How does a small protein grip a surface where greasy and charged groups lie side by side? This site on a PAS domain S-box protein from Chloroflexota mixes aromatic rings and small hydrophobic side chains with carboxylates, arginines and exposed backbone. A binder must cover the nonpolar parts while compensating the polar ones for any water they lose.

Target sequence: MNLHGKGQATEKSPYDASNELYQALFEQAADGIFIADAQGKYVEVNRCGCEMLGYTREEILALSMADLIPDEDVPLELDTLRASGTLLKERRLRCKDGRLLPVEISARVATASIRVTRIATCD

Starting design, a helical minibinder of 89 residues: SEELRALRELLAAYIAAAERDPENAWAIHMAYGEQQEARFPELTRRDNDYVFGQAEAEKDAPPRTPEETLALQIEAMREFLDEVERAEQ

Predicted starting complex, target first:
């Protein structure tokens, strides 16, 4: 008989099952999802976000939102986000290989200090 | 009230989940935010005021690691939980 030596990593509760579902939905979403802190520094990105821009997750986590905006383009529109709580805007993002990718950005403020940015490719 | 109790329970549940599973904490935080927005849409102004106030207060601060930002996010949620608990009384 195996003694119960399972740590917390093997114990499943309904709450743990929900967390696994949320992670899968985040990671496998069809849009790129980027989460940044209040200063715009990235703290998380899903698989699509990495693939569409050609960065690894570790590379994205070293960047800020401003790093992906072409120098000649208008900076982030924080006043609009503040006034309405959401922002929908077409932008161009700089890929790792230097291409400018047209995207539609849907941004909103999350609880406390996090911005949630969802990006769909405009084609 | 029942609304404050529901909000307290939602906050407590997501704080506990994020602390138990830091690797997935941002996905958990997004799920919390979606539920908060659906059930308590009036909190959008509070969140906006907090985030933009934080950005202004720290505009010259050095950047944080993602681990530091997660810790601050959880702390902010705990502060909000404390607020809700006080209002419930």
């Amino acid at each position: 008989m195996n003694l119960h030596g399972k740590g917390q990593a093997t114990e499943k509760s309904p709450y743990d099952a929900s967390n696994e579902l949320y992670q899968a939905l985040f990671e496998q979403a069809a849009d790129g999802i980027f989460i940044a802190d209040a200063q715009g520094k990235y703290v998380e990105v899903n698989r699509c976000g990495c693939e569409m821009l050609g960065y690894t997750r570790e590379e994205i986590l070293a960047l800020s939102m401003a790093d992906l905006i072409p120098d000649e383009d208008v900076p982030l529109e924080l006043d609009t986000l503040r006034a309405s709580g959401t922002l929908l805007k077409e932008r161009r993002l700089r890929c790792k290989d230097g291409r400018l990718l047209p995207v539609e950005i849907s941004a909103r403020v999350a609880t406390a200090s996090i911005r949630v940015t969802r990006i769909a490719t405009c084609d | 009230s029942e609304e404050l109790r529901a909000l307290r329970e939602l906050l407590a549940a997501y704080i506990a989940a994020a602390e138990r599973d830091p690797e997935n904490a941002w996905a958990i935080h997004m799920a919390y935010g979606e539920q908060q927005e659906a059930r308590f849409p009036e909190l959008t102004r509070r969140d906006n005021d907090y985030v933009f106030g934080q950005a202004e207060a720290e505009k010259d601060a050095p950047p944080r690691t993602p681990e530091e930002t997660l810790a601050l996010q959880i702390e902010a949620m705990r502060e909000f939980l404390d607020e809700v608990e006080r209002a419930e009384q």

All structures and binding changes here are computed predictions, not laboratory measurements. Each mutant is made from the best design so far, called the template. Substituted residues always belong to the binder.

## Mutant 1

Glu34→Pro replaces a salt-bridge partner of target Arg118, while Asp47→Asn and Phe52→His change residues resting on target Thr111 and on Leu78, Leu81 and Arg82, respectively. Does this combination favour binding or disfavour it?

Prediction: Disfavours it, heavily. No reliable bound arrangement emerges. Proline may disrupt helix 2, and histidine may suit the leucines poorly, but the effects cannot be separated.

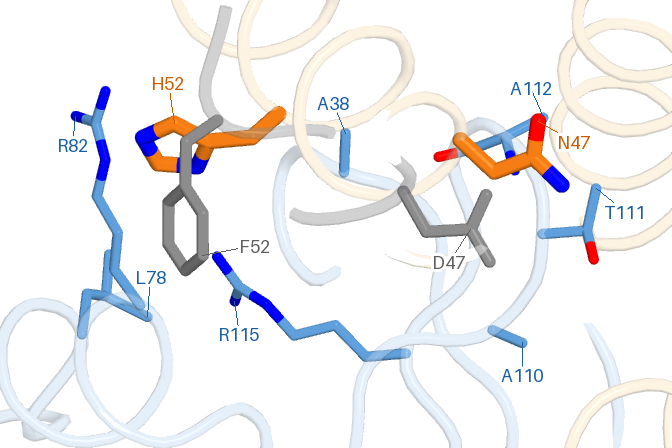
Phe52→His and Asp47→Asn overlaid on the template's pose near target Leu78, Arg82 and Thr111, with old side chains gray, new ones orange and target residues blue. The close-ups each come from a single predicted structure, whose polar contacts are dashed; the text goes by what most predictions agree on, which may be fewer bonds.

## Mutant 2

Ala13→Glu and Ala27→Val enlarge residues lying against target Tyr15 and against Gln23 and Phe26, respectively; Leu72→Arg changes one without a steady partner. Before I order this mutant, tell me: does it hurt binding?

Prediction: No, it helps, and this becomes the template. Val27 sits against target Tyr22 and Phe26, Glu13 grazes target Pro14, and Arg72 stays clear. Valine plausibly fills the space beside the aromatic rings better, though the credit belongs to the set.

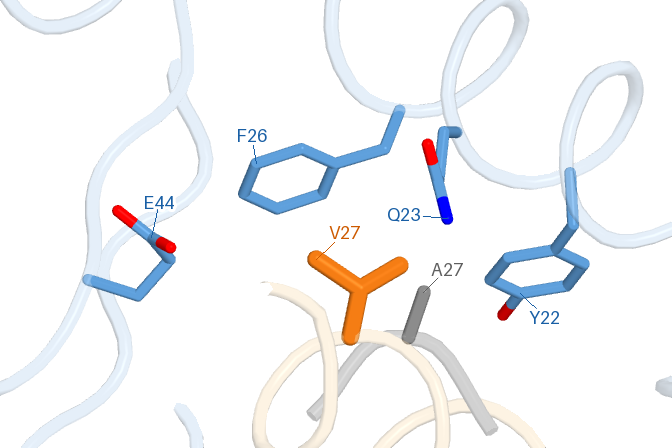
Ala27→Val beside target Tyr22, Gln23 and Phe26.

## Mutant 3

Phe52→Tyr adds a hydroxyl to a helix 3 ring touching target Leu81, Arg82 and Val109. Asp21→Glu and Glu58→Pro alter residues that brush target Asn19 and Gln39. Is this an improvement in binding?

Prediction: No, a large regression. Tyr52 hydrogen-bonds to the backbone of target Ser113, but the binder shifts and its Asn48 loses hold of target Arg82. The new bond may come at the expense of overall fit, or proline may strain helix 3.

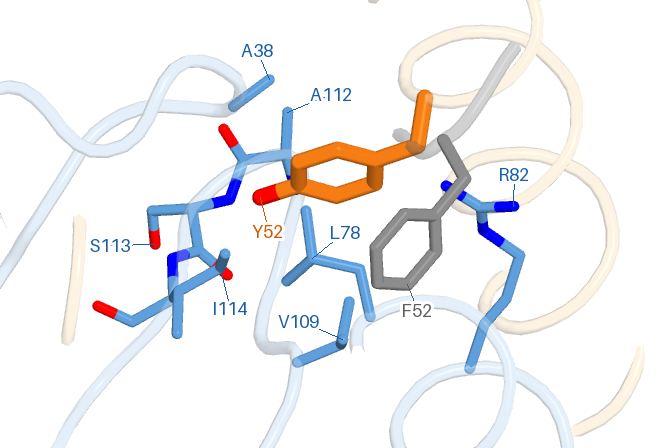
Phe52→Tyr among target Ala38, Arg82, Val109 and Ser113.

## Mutant 4

Arg20→Met replaces the helix 1 residue salt-bridged to target Asp16. With it come Gln35→Phe, at a position without steady contact, and Glu58→Gly, at one skimming target Gln39. Is this a stronger binder than the template?

Prediction: No, much weaker. The binder cannot be placed with confidence. Losing the charge pair is a plausible cause, as is glycine loosening helix 3.

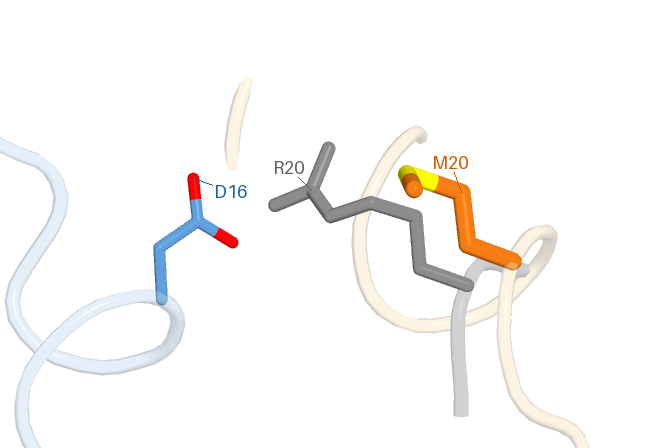
Arg20→Met overlaid on the template's pose beside target Asp16.

## Mutant 5

Gln36→Phe changes a helix 2 residue hydrogen-bonded to target Thr111, and Val51→Leu a helix 3 residue nestled against target Ala38, Val109 and Ser113. Relative to the template, would you expect them to raise or lower binding?

Prediction: Lower it, most likely. Phe36 hardly reaches target Thr111, and Leu51 keeps only target Ser113. Phenylalanine cannot supply the amide's hydrogen bond, and leucine's shape may fit less well than valine's.

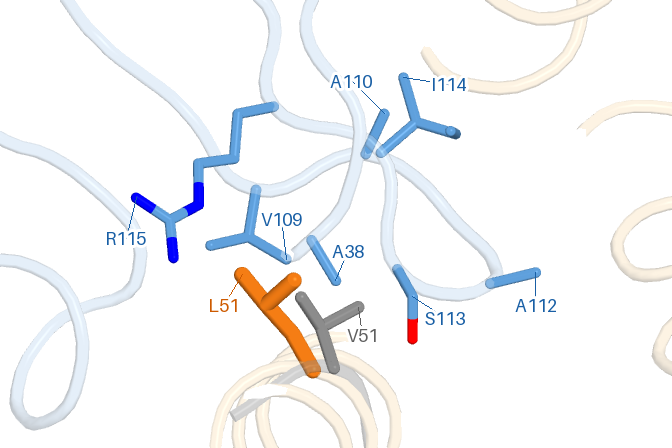
Val51→Leu near target Ala38, Val109 and Ser113.

## Mutant 6

Met30→Leu alters a helix 2 side chain surrounded by target Tyr22, Phe26, Ile33, Ile35 and Val116. Tyr50→Phe changes a neighbour of target Ala112 and Ser113, and Thr69→Asn one of target Asp37. Do these favour binding or disfavour it?

Prediction: They strongly disfavour it. No dependable complex is found. Perhaps branched leucine cannot follow flexible methionine into the hydrophobic patch, although either other substitution could contribute.

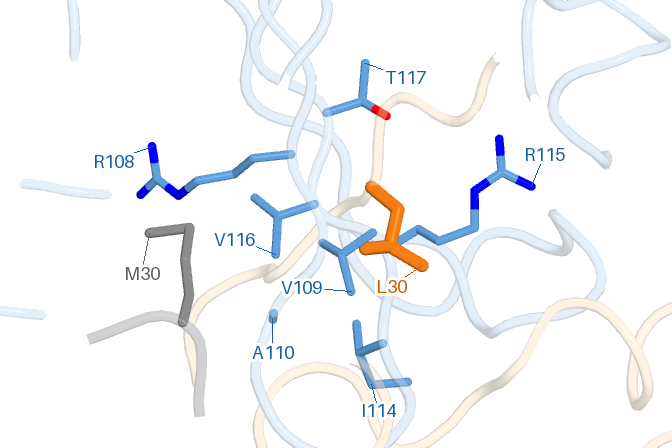
Met30→Leu overlaid on the template's pose near target Ala110, Ile114 and Val116.

## Mutant 7

Tyr32→Lys removes a ring from target Thr111, Glu37→Asp shortens the salt-bridge partner of target Arg108, and Arg45→Glu reverses a charge just touching target Ala83. Before these go on the order sheet, do they hurt binding?

Prediction: Yes, binding suffers badly. The binder's placement becomes uncertain. Aspartate may fall short of the arginine, and lysine may be a poor stand-in for a flat ring.

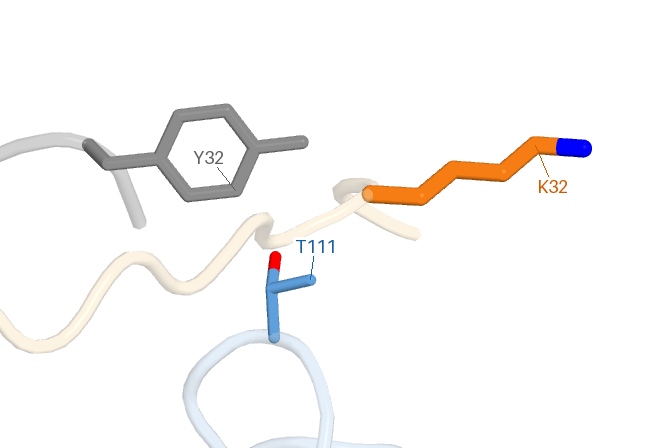
Tyr32→Lys overlaid on the template's pose beside target Thr111.

## Mutant 8

His29→Asn, Ala31→Val and Glu34→Thr all fall in helix 2. The histidine bonds to the backbone of target Thr111, the alanine meets target Tyr22, and the glutamate bonds to target Tyr22 and Arg118. Does this mutant represent an improvement in binding?

Prediction: No, a severe regression. There is no trustworthy structure to inspect. The shorter polar side chains may miss their partners, while valine could crowd the tyrosine.

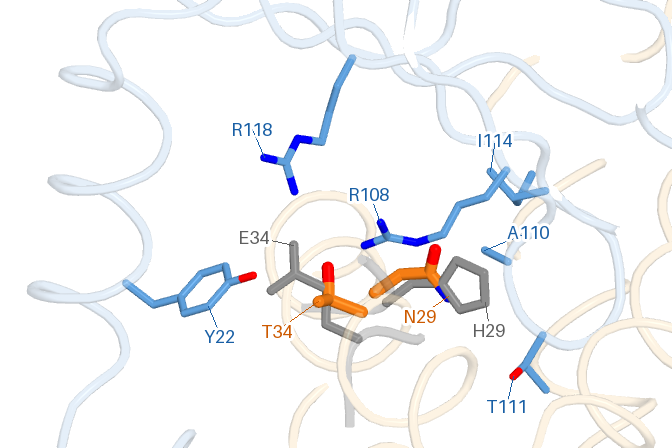
Glu34→Thr and His29→Asn overlaid on the template's pose near target Tyr22, Thr111 and Arg118.

## Mutant 9

Ile28→Lys and Tyr32→Trp change helix 2 residues resting on target Asn19 and Thr111, while Glu34→Ser shortens the partner of target Tyr22 and Arg118. Does this mutant bind more strongly than the template?

Prediction: No, more weakly. Lys28 still reaches target Asn19, but neither Trp32 nor Ser34 holds a lasting contact, and binder Gln73 loses its hydrogen bonding to target Ser113. These losses probably contribute together.

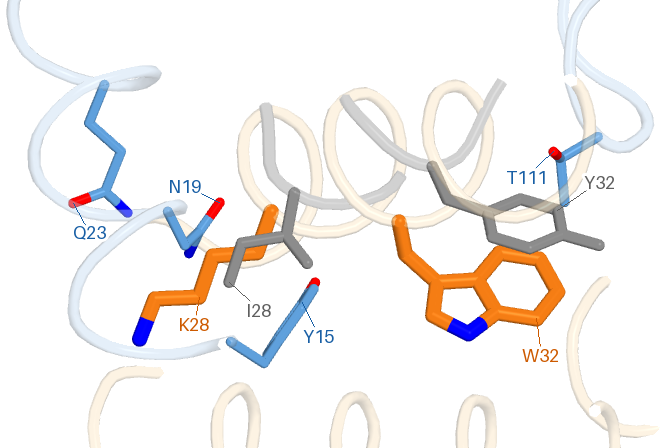
Ile28→Lys and Tyr32→Trp near target Tyr15, Asn19 and Thr111.

## Mutant 10

Trp26→Leu shrinks a helix 2 residue covering target Val43, Glu44 and Ile114. Gln73→Asn shortens a helix 4 residue hydrogen-bonded to target Thr111 and Ser113. Should binding rise or fall relative to the template?

Prediction: Fall, most likely. Leu26 keeps target Val43 and Glu44 but not Ile114, and Asn73 merely leans on target Ala112. Both replacements seem to preserve the general chemistry while lacking the reach.

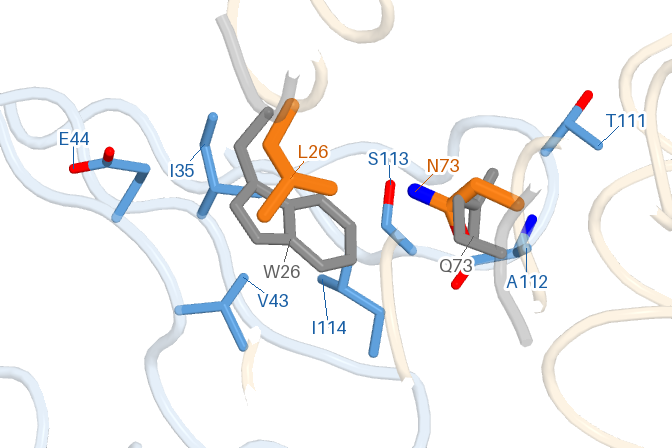
Gln73→Asn and Trp26→Leu near target Val43, Glu44, Thr111 and Ser113.

## Mutant 11

Asp21→Thr and Asn24→Gly alter a binder loop, where the aspartate brushes target Asn19 and the asparagine hydrogen-bonds to target Gln23. Gln36→Pro replaces a partner of target Thr111. Is binding favoured or disfavoured?

Prediction: Disfavoured, by a wide margin. No convincing bound position appears. Glycine has no side chain to bond with, and proline probably distorts helix 2; either might account for the result.

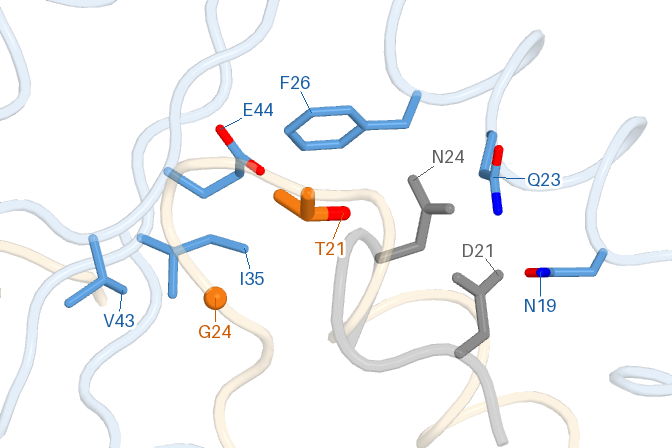
Asn24→Gly and Asp21→Thr overlaid on the template's pose near target Asn19 and Gln23.

## Mutant 12

Glu37→Leu and Asp47→Phe put hydrocarbon where carboxylates bond to target Arg108 and Thr111. Tyr50→Val trims a residue lying on target Ala112 and Ser113. Before I place the order, does this hurt binding?

Prediction: Yes, greatly. The complex cannot be modelled reliably. A likely reason is that nonpolar side chains offer the target's polar groups nothing in place of the salt bridge and hydrogen bond.

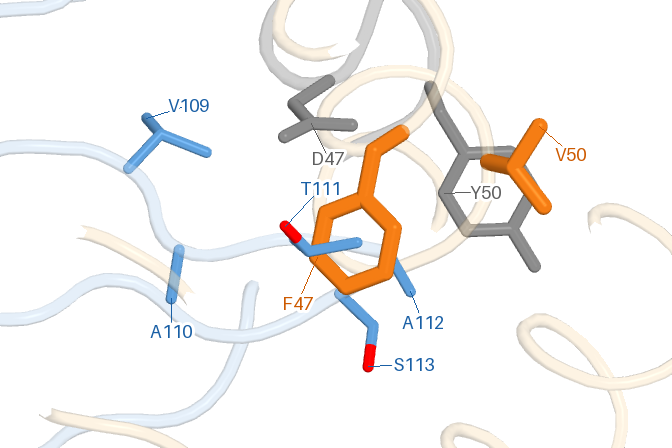
Asp47→Phe and Tyr50→Val overlaid on the template's pose near target Thr111, Ala112 and Ser113.

## Mutant 13

Glu23→Leu comes alone, at a loop position that only grazes target Glu44. Does it improve binding?

Prediction: No, it is a large regression. The binder has no well-defined position on the target, and so faint a contact does not explain why. The glutamate may instead help the loop keep its shape.

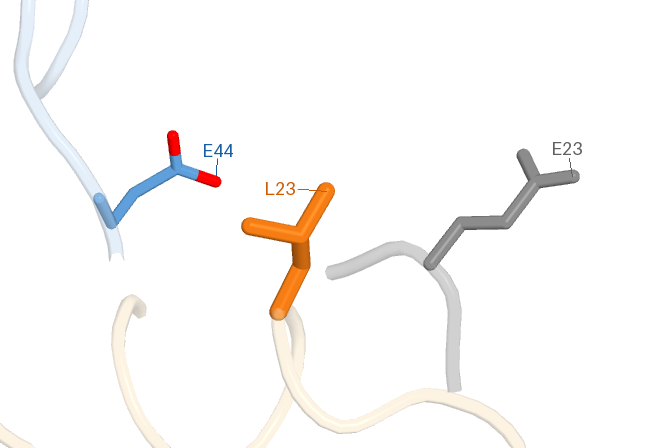
Glu23→Leu overlaid on the template's pose beside target Glu44.

## Mutant 14

Thr69→Ser and Met77→Ser shrink helix 4 residues, the first resting on target Asp37 and the second scarcely reaching target Ala112. Is this a stronger binder than the template?

Prediction: Yes, stronger, and both substitutions are carried forward. Ser69 now hydrogen-bonds to target Asp37, while Ser77 stays marginal. Binder Tyr32 trades target Thr111 for Tyr15, and binder Trp26 regains target Ile35. Serine may aim its hydroxyl at the carboxylate more freely than threonine, though its effect is not isolated.

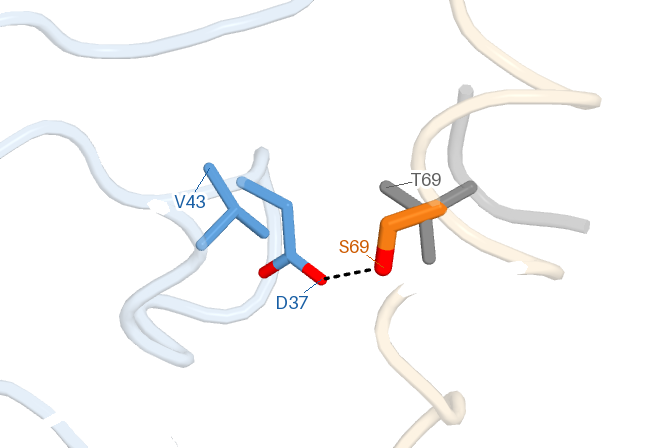
Thr69→Ser beside target Asp37 and Val43.

## Mutant 15

Ala16→Glu, Gly53→Ala and Ala71→Arg lie in helices 1, 3 and 4, none in steady contact with the target. Would you expect them to raise or lower binding?

Prediction: Raise it, most likely, and this becomes the template. The new residues remain off the interface, yet the binder shifts. Its Trp26 moves from target Ile35 to Asp37, its Phe52 and Ala55 meet target Ala38, and its Glu34 releases target Arg118. Steadier helices, particularly with alanine replacing glycine, are a possible explanation.

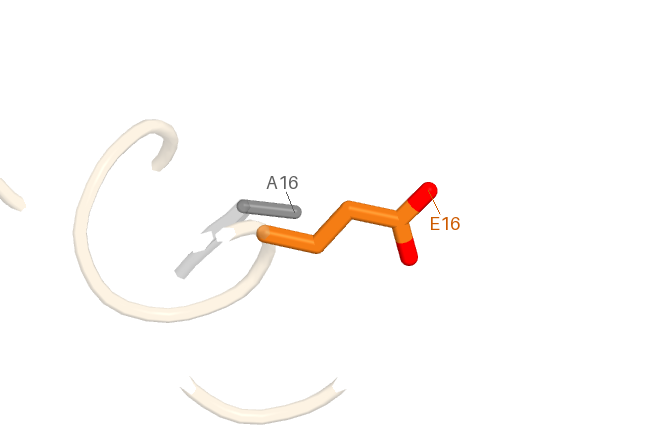
Ala16→Glu, with no target residue near enough to draw.

## Mutant 16

Trp26→Lys exchanges a broad ring, lying across target Asp37, Val43 and Glu44, for a flexible positive chain. Does it favour binding or disfavour it?

Prediction: Disfavours it, sharply. Lys26 touches only target Glu44 and forms no salt bridge. Despite its acids, this patch appears to reward coverage more than opposite charge, which also fits the leucine in mutant 10.

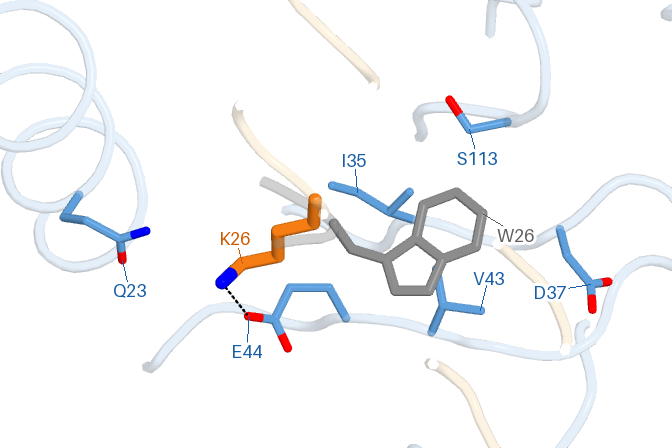
Trp26→Lys near target Asp37, Val43 and Glu44.

## Mutant 17

Ala57→Glu adds a charge to helix 3 at a position with no steady target partner. Before I add it to the order sheet, does it hurt binding?

Prediction: No, it helps, and it is kept. Glu57 stays off the interface, while binder Tyr32 returns to target Thr111. The contacts offer no direct explanation.

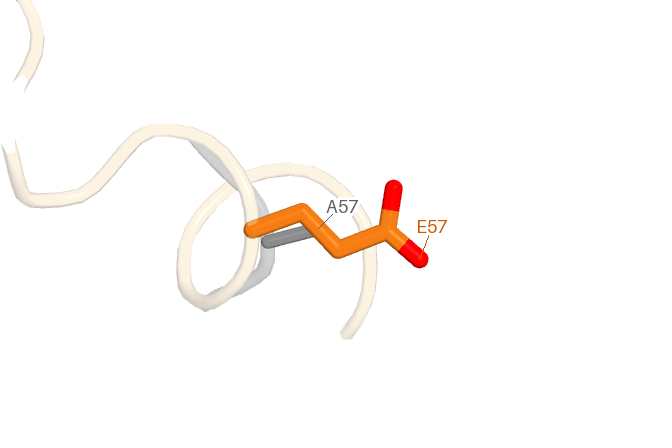
Ala57→Glu, with no target residue near enough to draw.

## What the target wants

Mutant 17 is the best design overall, predicted to bind far better than the start. It carries Ala13→Glu, Ala16→Glu, Ala27→Val, Gly53→Ala, Ala57→Glu, Thr69→Ser, Ala71→Arg, Leu72→Arg and Met77→Ser.

Final sequence: SEELRALRELLAEYIEAAERDPENAWVIHMAYGEQQEARFPELTRRDNDYVFAQAEEEKDAPPRTPEESLRRQIEASREFLDEVERAEQ

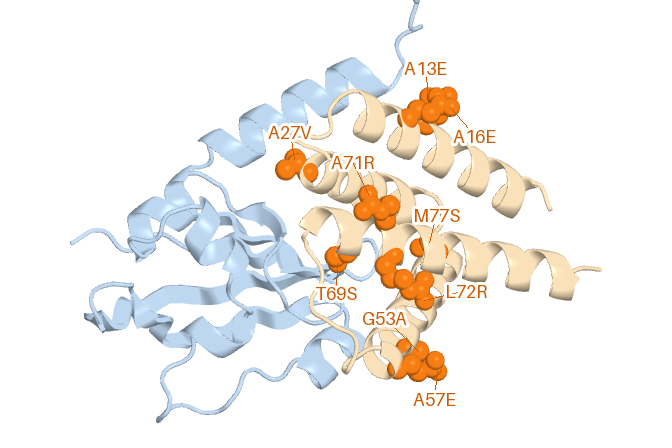
The final complex, with the target pale blue, the binder pale orange and side chains that differ from the start as orange spheres.

The predictions favour a hydrophobic centre of well-matched shapes. On helix 2, that means a broad aromatic at position 26 over target Asp37, Val43 and Glu44, valine at 27 against target Tyr22 and Phe26, and flexible methionine at 30 beside target Ile35. Helix 3 adds compact Val51 against target Ala112 and aromatic Phe52 against target Ala38, Arg82 and Val109.

Around that centre, they favour polar side chains of suitable length. Binder Arg20 pairs with target Asp16, and binder Glu34 ends up with target Arg108 and Arg115. The binder's Asn24 hydrogen-bonds to target Gln23, its Ser69 to target Asp37, and its long Gln73 to the target stretch from Thr111 to Ser113. Charged, helix-compatible residues away from the interface also accompany predicted gains.

The predictions argue against shortening side chains such as Glu34 and Gln73, swapping bonded polar groups for hydrocarbon, and putting proline into helices, although those lessons come from combined substitutions. The most direct evidence, from single substitutions, favours tryptophan over lysine at binder position 26, glutamate over leucine at 23, and glutamate over alanine at 57.